# Design review: a minibinder against ribosomal protein bL17

A cysteine lies among the strands of this site on bacterial large ribosomal subunit protein bL17, with hydrophobic side chains around it and an acidic loop nearby. Every structure and binding effect described here is a computed prediction, and none has been measured.

Target sequence: MRHRKSGRSLGRTSSHRRAMFSNMCCSLIEHELIKTTLAKAKELRGYIEPIITTAKSDSVASRRRLFDKLRSKSAVGKLFTTLGPRYVERPGGYVRVLKCGFRNGDNAPMAIVELVDRPADIEVVEEE

Starting binder: SPEEELARRNVERARSLARQIRRIKREDGGSPQGREEMRFLANGILYYLRRAGAEDAPEWREAEEVLAQ

Structure prediction before any mutation:
């Protein structure tokens, strides 16, 4: 019972989820400090870590690969000009997730997601 | 030292969140959404100050006051 599908298309559900996390990656790349639910924050880490690792080696192939994932010229640009160089000597762990209380209504655990070594003087931007 | 630098960065991160709280208080502090946002940021302040060993900072008390409301 627990794995029975309730009439949802697997392809549509997966496409919507990939699009959501792609947009969240772009937001994290742009703002470096975002608010989301803890569940989304933990999953976002799995999406963003390979993206930043790819950005350490600037090539036509890597730029194409990241554009295919992100569909944002500005996010890809910042990845190769700023984030790749920032993390070149770090083998991984570019993102920190901080548990920050609970949302009213549904009591969902909330989190800050931040890039390590980010500028200190920036505001949290909310992501859905 | 690297430890002192990290602590200073965490204090500055907490101060930035505190500035954001003060702006929300001026612009939206009476609404449920504004209060919820301030509580979220207050939890962030406590996190950064605890990691910095700076629980005596004024922003700590400010965050606690937000969370008590």
């Amino acid at each position: 019972m627990r794995h029975r599908k309730s009439g949802r298309s697997l392809g549509r559900t997966s496409s919507h989820r990939r699009a959501m996390f792609s947009n969240m990656c772009c937001s994290l790349i742009e703002h470096e400090l975002i608010k989301t639910t803890l569940a989304k924050a933990k999953e976002l880490r799995g999406y963003i870590e390979p993206i930043i690792t790819t950005a350490k080696s600037d090539s036509v192939a890597s730029r194409r690969r990241l554009f295919d994932k992100l569909r944002s010229k500005s996010a890809v640009g910042k990845l190769f000009t700023t984030l790749g160089p920032r993390y070149v000597e770090r083998p991984g762990g570019y993102v920190r997730v901080l548990k920050c209380g609970f949302r009213n209504g549904d009591n969902a655990p909330m989190a800050i997601v931040e890039l390590v070594d980010r500028p200190a003087d920036i505001e949290v931007v909310e992501e859905e | 030292s690297p430890e002192e630098e990290l602590a200073r960065r965490n204090v500055e991160r907490a101060r930035s969140l505190a500035r954001q709280i003060r702006r929300i208080k001026r612009e939206d502090g009476g609404s449920p959404q504004g209060r919820e946002e301030m509580r979220f940021l207050a939890n962030g302040i406590l996190y950064y100050l605890r990691r910095a060993g700076a629980e005596d900072a004024p922003e700590w008390r400010e965050a606690e006051e937000v969370l008590a409301q």

The binder's first helix runs along the target loop from Asp117 to Val124, while its second covers the strands around target Cys100.

1. Asn43Arg, in the binder's second helix, makes the design far inferior to the start by the score. Asn43 rests against target Cys100, and with arginine the binder cannot be placed reliably. A long, charged side chain may fit poorly so close to the strands.

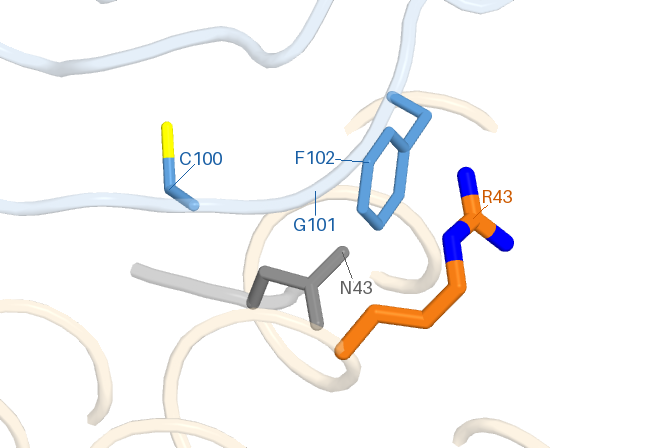
Asn43Arg is shown with the old side chain in gray, the new in orange, and target Cys100, Gly101 and Phe102 in blue. Each close-up shows one of several predicted models, with close polar atoms joined by dashes; a bond that most other predictions lack is treated as absent in the text.

2. With Tyr47Asn, also in the second helix, predicted affinity increases. Asparagine keeps the tyrosine's contact with target Leu98 and adds a hydrogen bond to the Lys99 backbone, while binder Arg51 comes against target Arg96. The short amide probably suits this accessible strand backbone. This variant becomes the running best.

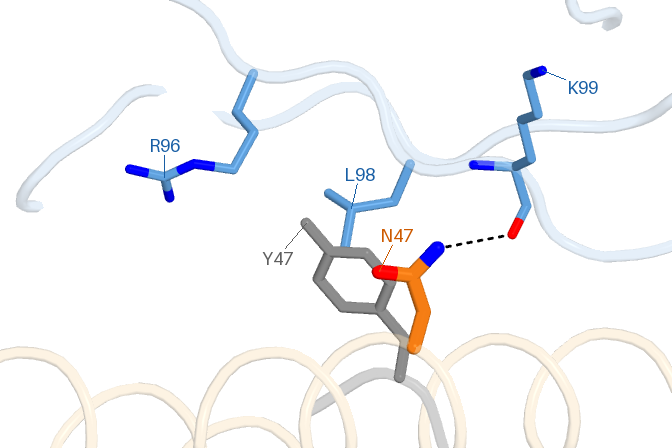
Tyr47Asn appears beside target Arg96, Leu98 and Lys99.

3. Ser16Thr, Arg23Tyr, Glu37Asp and Arg51Met together decrease predicted affinity sharply. In the running best, binder Arg23 and Glu37 form salt bridges with target Glu123 and Lys35, respectively. Removing one charge and shortening the other side chain could disrupt both, but the variant has no dependable structure and no change is isolated.

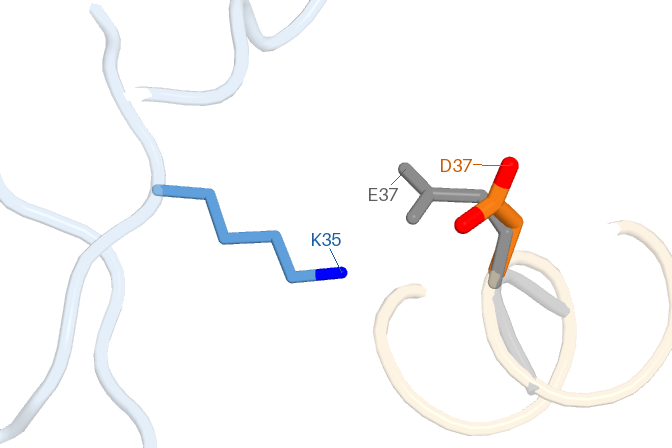
Glu37Asp is overlaid on the earlier pose near target Lys35.

4. Tyr48Phe, in the second helix, is far inferior by the score. The ring still lies against target Leu98 and Glu114, but the hydrogen bonds to Glu114 and Arg118 disappear with the hydroxyl. Polar links to target Asp121 also go, as does binder Asn47's contact with Leu98. The hydroxyl appears to help tie strand and loop together.

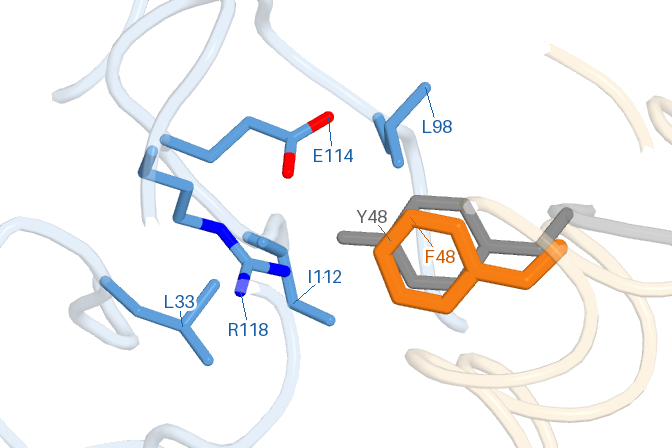
Tyr48Phe sits among target Leu98, Ile112, Glu114 and Arg118.

5. Predicted affinity decreases steeply with Gln20Ile, in the first helix. Glutamine lies along target Glu123 and hydrogen-bonds to the Val124 backbone. Isoleucine's side chain cannot make that bond, which may explain why no convincing complex emerges.

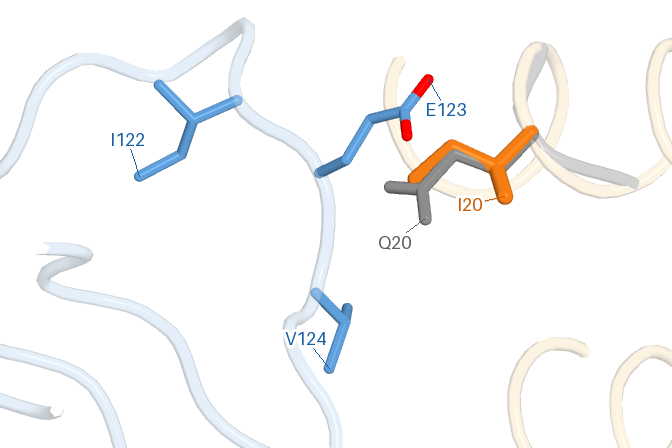
Gln20Ile is laid onto the earlier pose beside target Ile122, Glu123 and Val124.

6. The combination of Arg9Val, Phe40Val, Asn43Gln and Asn47Asp is far inferior by the score. Binder Phe40 ordinarily spans target Lys35, Cys100, Met110, Ala111 and Ile112, a patch that valine is probably too small to cover. The variant's position is uncertain, however, and the other changes may contribute.

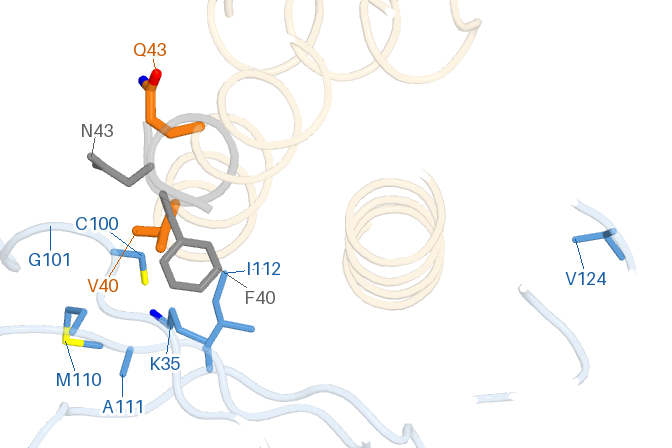
Phe40Val and Asn43Gln are drawn with target Lys35, Cys100, Met110 and Ile112.

7. Glu36Asp, Phe40Trp, Gly44Leu and Tyr48Lys, all in the second helix, bring a large decrease in predicted affinity. No reliable arrangement is found. Binder Gly44 only grazes target Cys100 and Ile112, yet leucine there and tryptophan nearby could crowd the strands. Losing the tyrosine is another plausible cause.

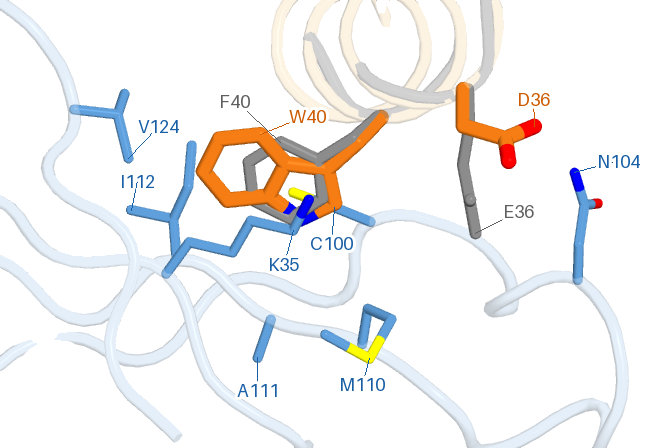
Phe40Trp and Glu36Asp are superimposed on the earlier pose near target Cys100, Asn104 and Met110.

8. Glu36Arg is inferior to the running best by the score. Both side chains touch the target loop at Asn104, but only glutamate hydrogen-bonds to its backbone. This suggests that a hydrogen-bond acceptor suits this end of the second helix.

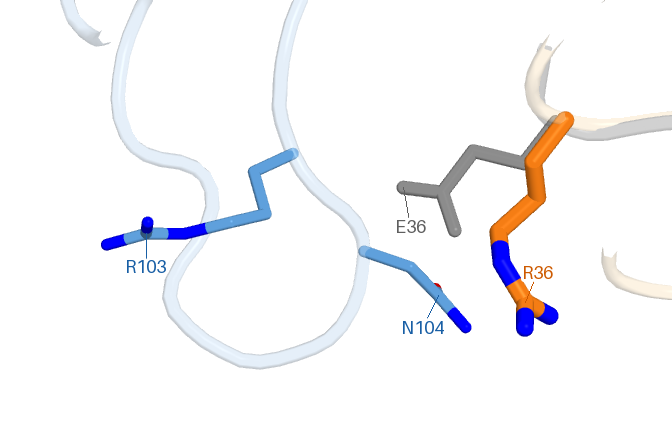
Glu36Arg appears with target Arg103 and Asn104.

9. When Ser16Asp, Gln20Met, Phe40Arg and Asn43Gly are combined, predicted affinity decreases greatly. The changes replace side chains that bond to the backbone of target Ile122 and Val124, and put a charge where the phenyl ring meets a largely hydrophobic patch. Either could be costly, but there is no trustworthy model to inspect.

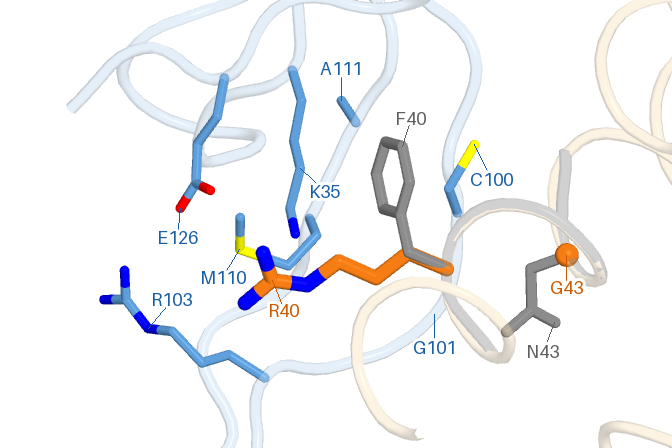
Phe40Arg and Asn43Gly are overlaid on the earlier pose by target Lys35, Cys100 and Met110.

10. Arg23Lys, in the first helix, leaves predicted affinity essentially unchanged. Lysine preserves the salt bridge to target Glu123, so either positive side chain seems adequate. Elsewhere, binder Arg13 gains a salt bridge to target Glu114, and binder Ser16 loses its bond to the target's Ile122 backbone. The running best keeps arginine.

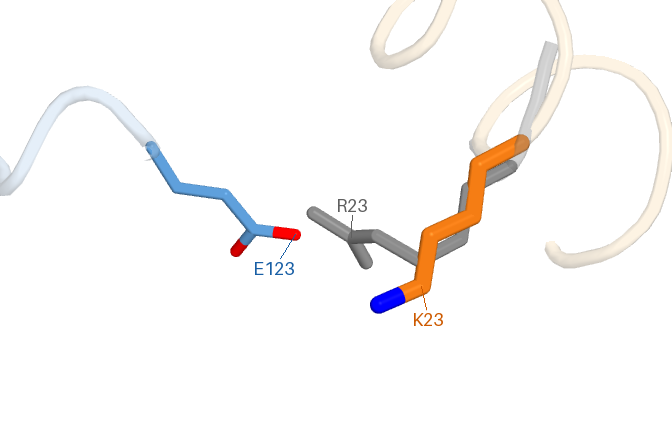
Arg23Lys is shown next to target Glu123.

11. Ser16Ala, in the first helix, is superior by the score. Serine hydrogen-bonds to target Asp121 and the Ile122 backbone, whereas alanine simply rests against Asp121. The contacts do not explain the gain, although alanine's preference for helices may contribute. The change joins Tyr47Asn in the running best.

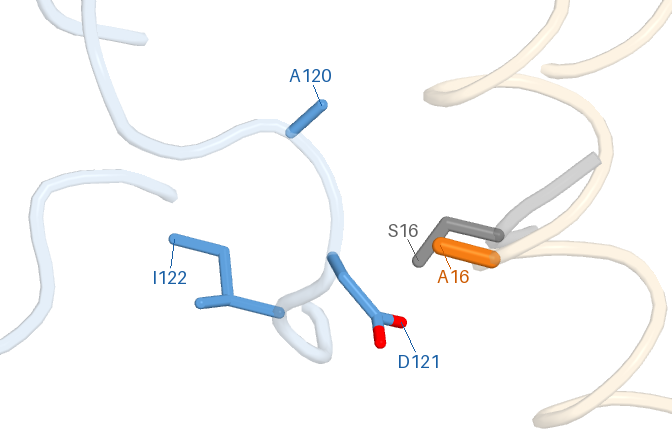
Ser16Ala lies beside target Ala120, Asp121 and Ile122.

12. Arg9Val, Gln20Leu, Leu41Asp and Tyr48Ala give a design that is far inferior by the score. It cannot be positioned with confidence. The hydrogen-bonding groups of binder Gln20 and Tyr48 are gone, and a carboxylate replaces the leucine touching target Val124. Any of these losses could matter.

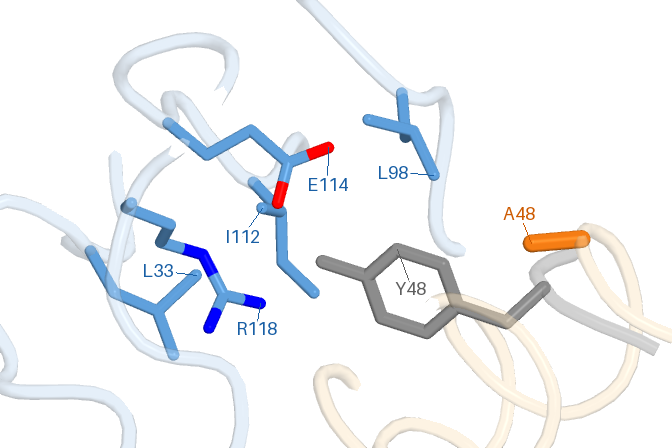
Tyr48Ala is placed on the earlier pose among target Leu98, Glu114 and Arg118.

13. Predicted affinity decreases markedly with Arg9Asp, Leu17Phe, Arg23Ser and Gly44Met. Binder Leu17 and Gly44 make only glancing contact around target Ile112, but that need not mean there is room for larger residues. Serine also cannot keep the salt bridge to target Glu123. Without a credible complex, both explanations remain tentative.

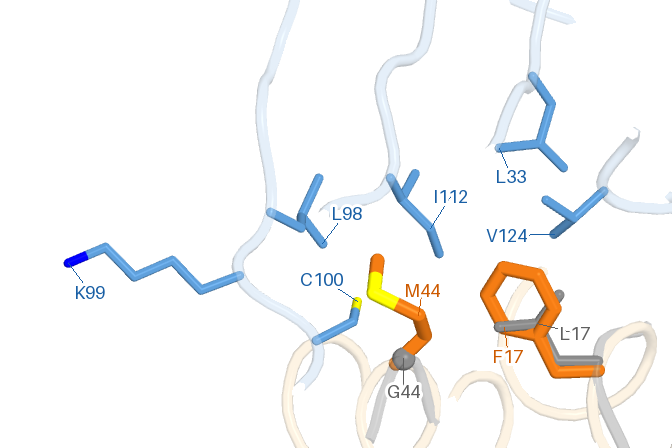
Gly44Met and Leu17Phe are overlaid on the earlier pose near target Cys100, Ile112 and Val124.

14. Leu6Glu, Arg9Ala, Ala16Thr and Arg51Met together increase predicted affinity. Glu6 forms a salt bridge with target Arg96, where leucine had no lasting contact. Met51 removes a positive charge near that same arginine and settles against target Leu98. Thr16 keeps the contact with target Asp121, reaches Glu123 and hydrogen-bonds to the Ala120 backbone. Ala9 gives up a bond to the target's Arg118 backbone, while binder Arg13 gains one. Binder Phe40 now touches target Val124, though binder Arg19 loses its salt bridge to Asp121. Better charge matching around Arg96 is a plausible reason, but no single change can be credited. All are carried forward.

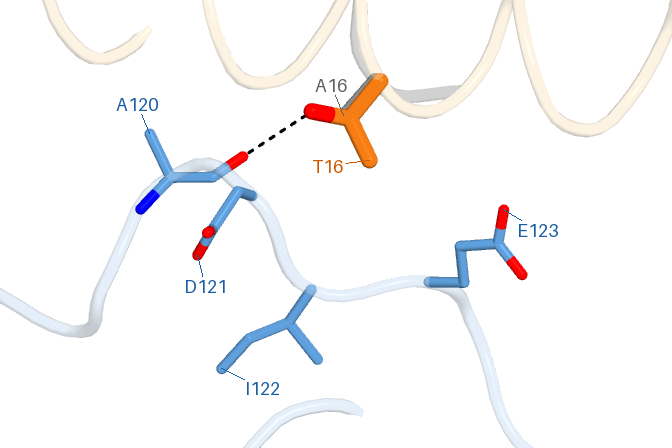
Ala16Thr is drawn with target Ala120, Asp121, Ile122 and Glu123.

15. Phe40Gln is far inferior to the running best by the score. The phenyl ring covers the patch around target Cys100, Met110, Ile112 and Val124, and with glutamine the binder has no well-defined placement. A flexible polar amide is probably a poor substitute for that broad nonpolar surface.

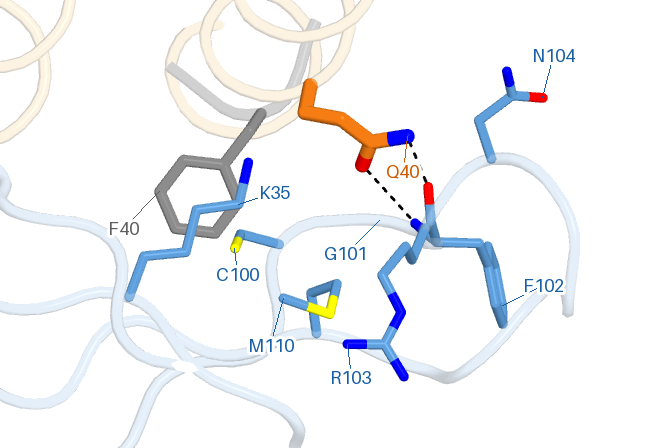
Phe40Gln appears among target Lys35, Cys100, Phe102 and Met110.

16. Arg13Lys, Glu36Ala, Tyr48Ala and Met51Ala cause a steep decrease in predicted affinity. The replaced side chains supply hydrogen bonds to target Asn104, Glu114 and Arg118, along with packing against Leu98. The new geometry is unresolved, but the result agrees with rounds 4 and 8.

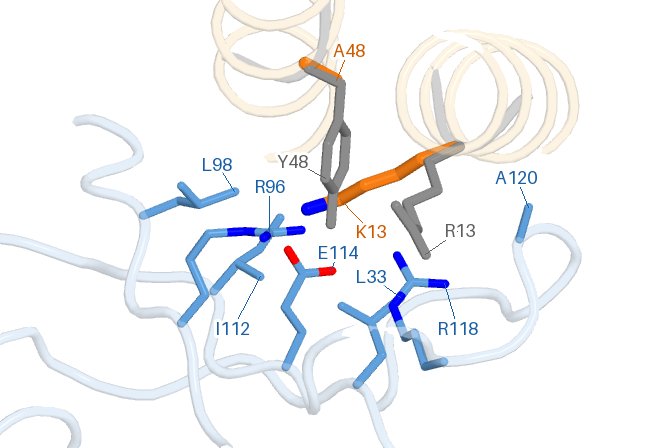
Arg13Lys and Tyr48Ala are superimposed on the earlier pose by target Arg96, Leu98, Glu114 and Arg118.

17. Thr16Ser is about equal to the running best by the score. Serine trades the bond to the target's Ala120 backbone for bonds to Asp121 and the Ile122 backbone. Binder Arg19 regains its salt bridge and binder Gln20 also bonds to Ile122, while the contacts that Arg13 and Phe40 gained in round 14 disappear. These exchanges seem to balance, and threonine stays.

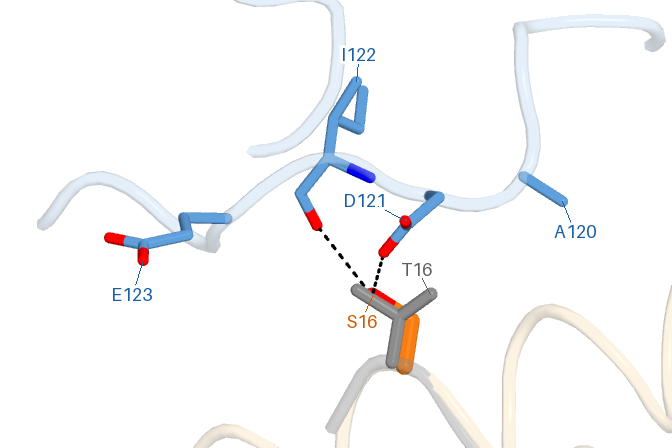
Thr16Ser is shown along the target loop from Ala120 to Glu123.

The best design overall comes from round 14 and differs from the start by Leu6Glu, Arg9Ala, Ser16Thr, Tyr47Asn and Arg51Met. It is far superior to the start by the score, and its interface is modelled with confidence.

Final binder: SPEEEEARANVERARTLARQIRRIKREDGGSPQGREEMRFLANGILNYLRMAGAEDAPEWREAEEVLAQ

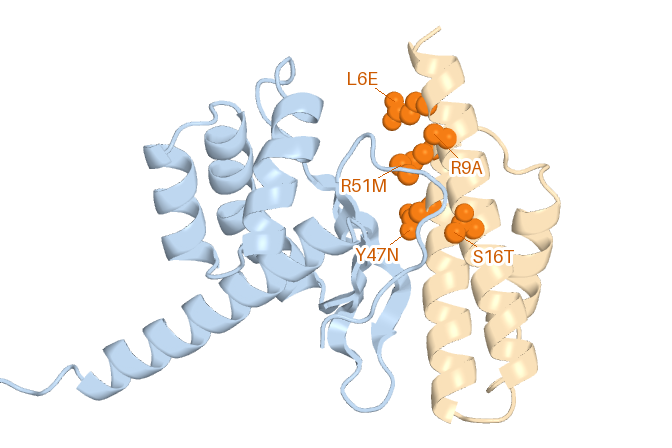
The final complex shows the target in pale blue and the binder in pale orange, with side chains that differ from the start as orange spheres.

Against the target's strands, the predictions favor a binder with phenylalanine at position 40 to cover the Cys100 patch, tyrosine at 48 to bond with Glu114 and Arg118, and asparagine at 47 to reach the Lys99 backbone. Along the loops, they favor side chains that bond to target backbone, particularly binder Gln20 and Glu36. Position 23 accepts arginine or lysine opposite target Glu123, and position 16 accommodates small residues with no evident need for a hydroxyl. Binder Glu6 and Met51 appear to suit the surroundings of target Arg96, though they are supported only as part of a group.

The predictions argue against arginine at binder positions 36 and 43, a polar replacement for Phe40, and removal of the Gln20 amide or Tyr48 hydroxyl. Extra bulk at 17 and 44 also looks risky, on the weaker evidence of combined changes.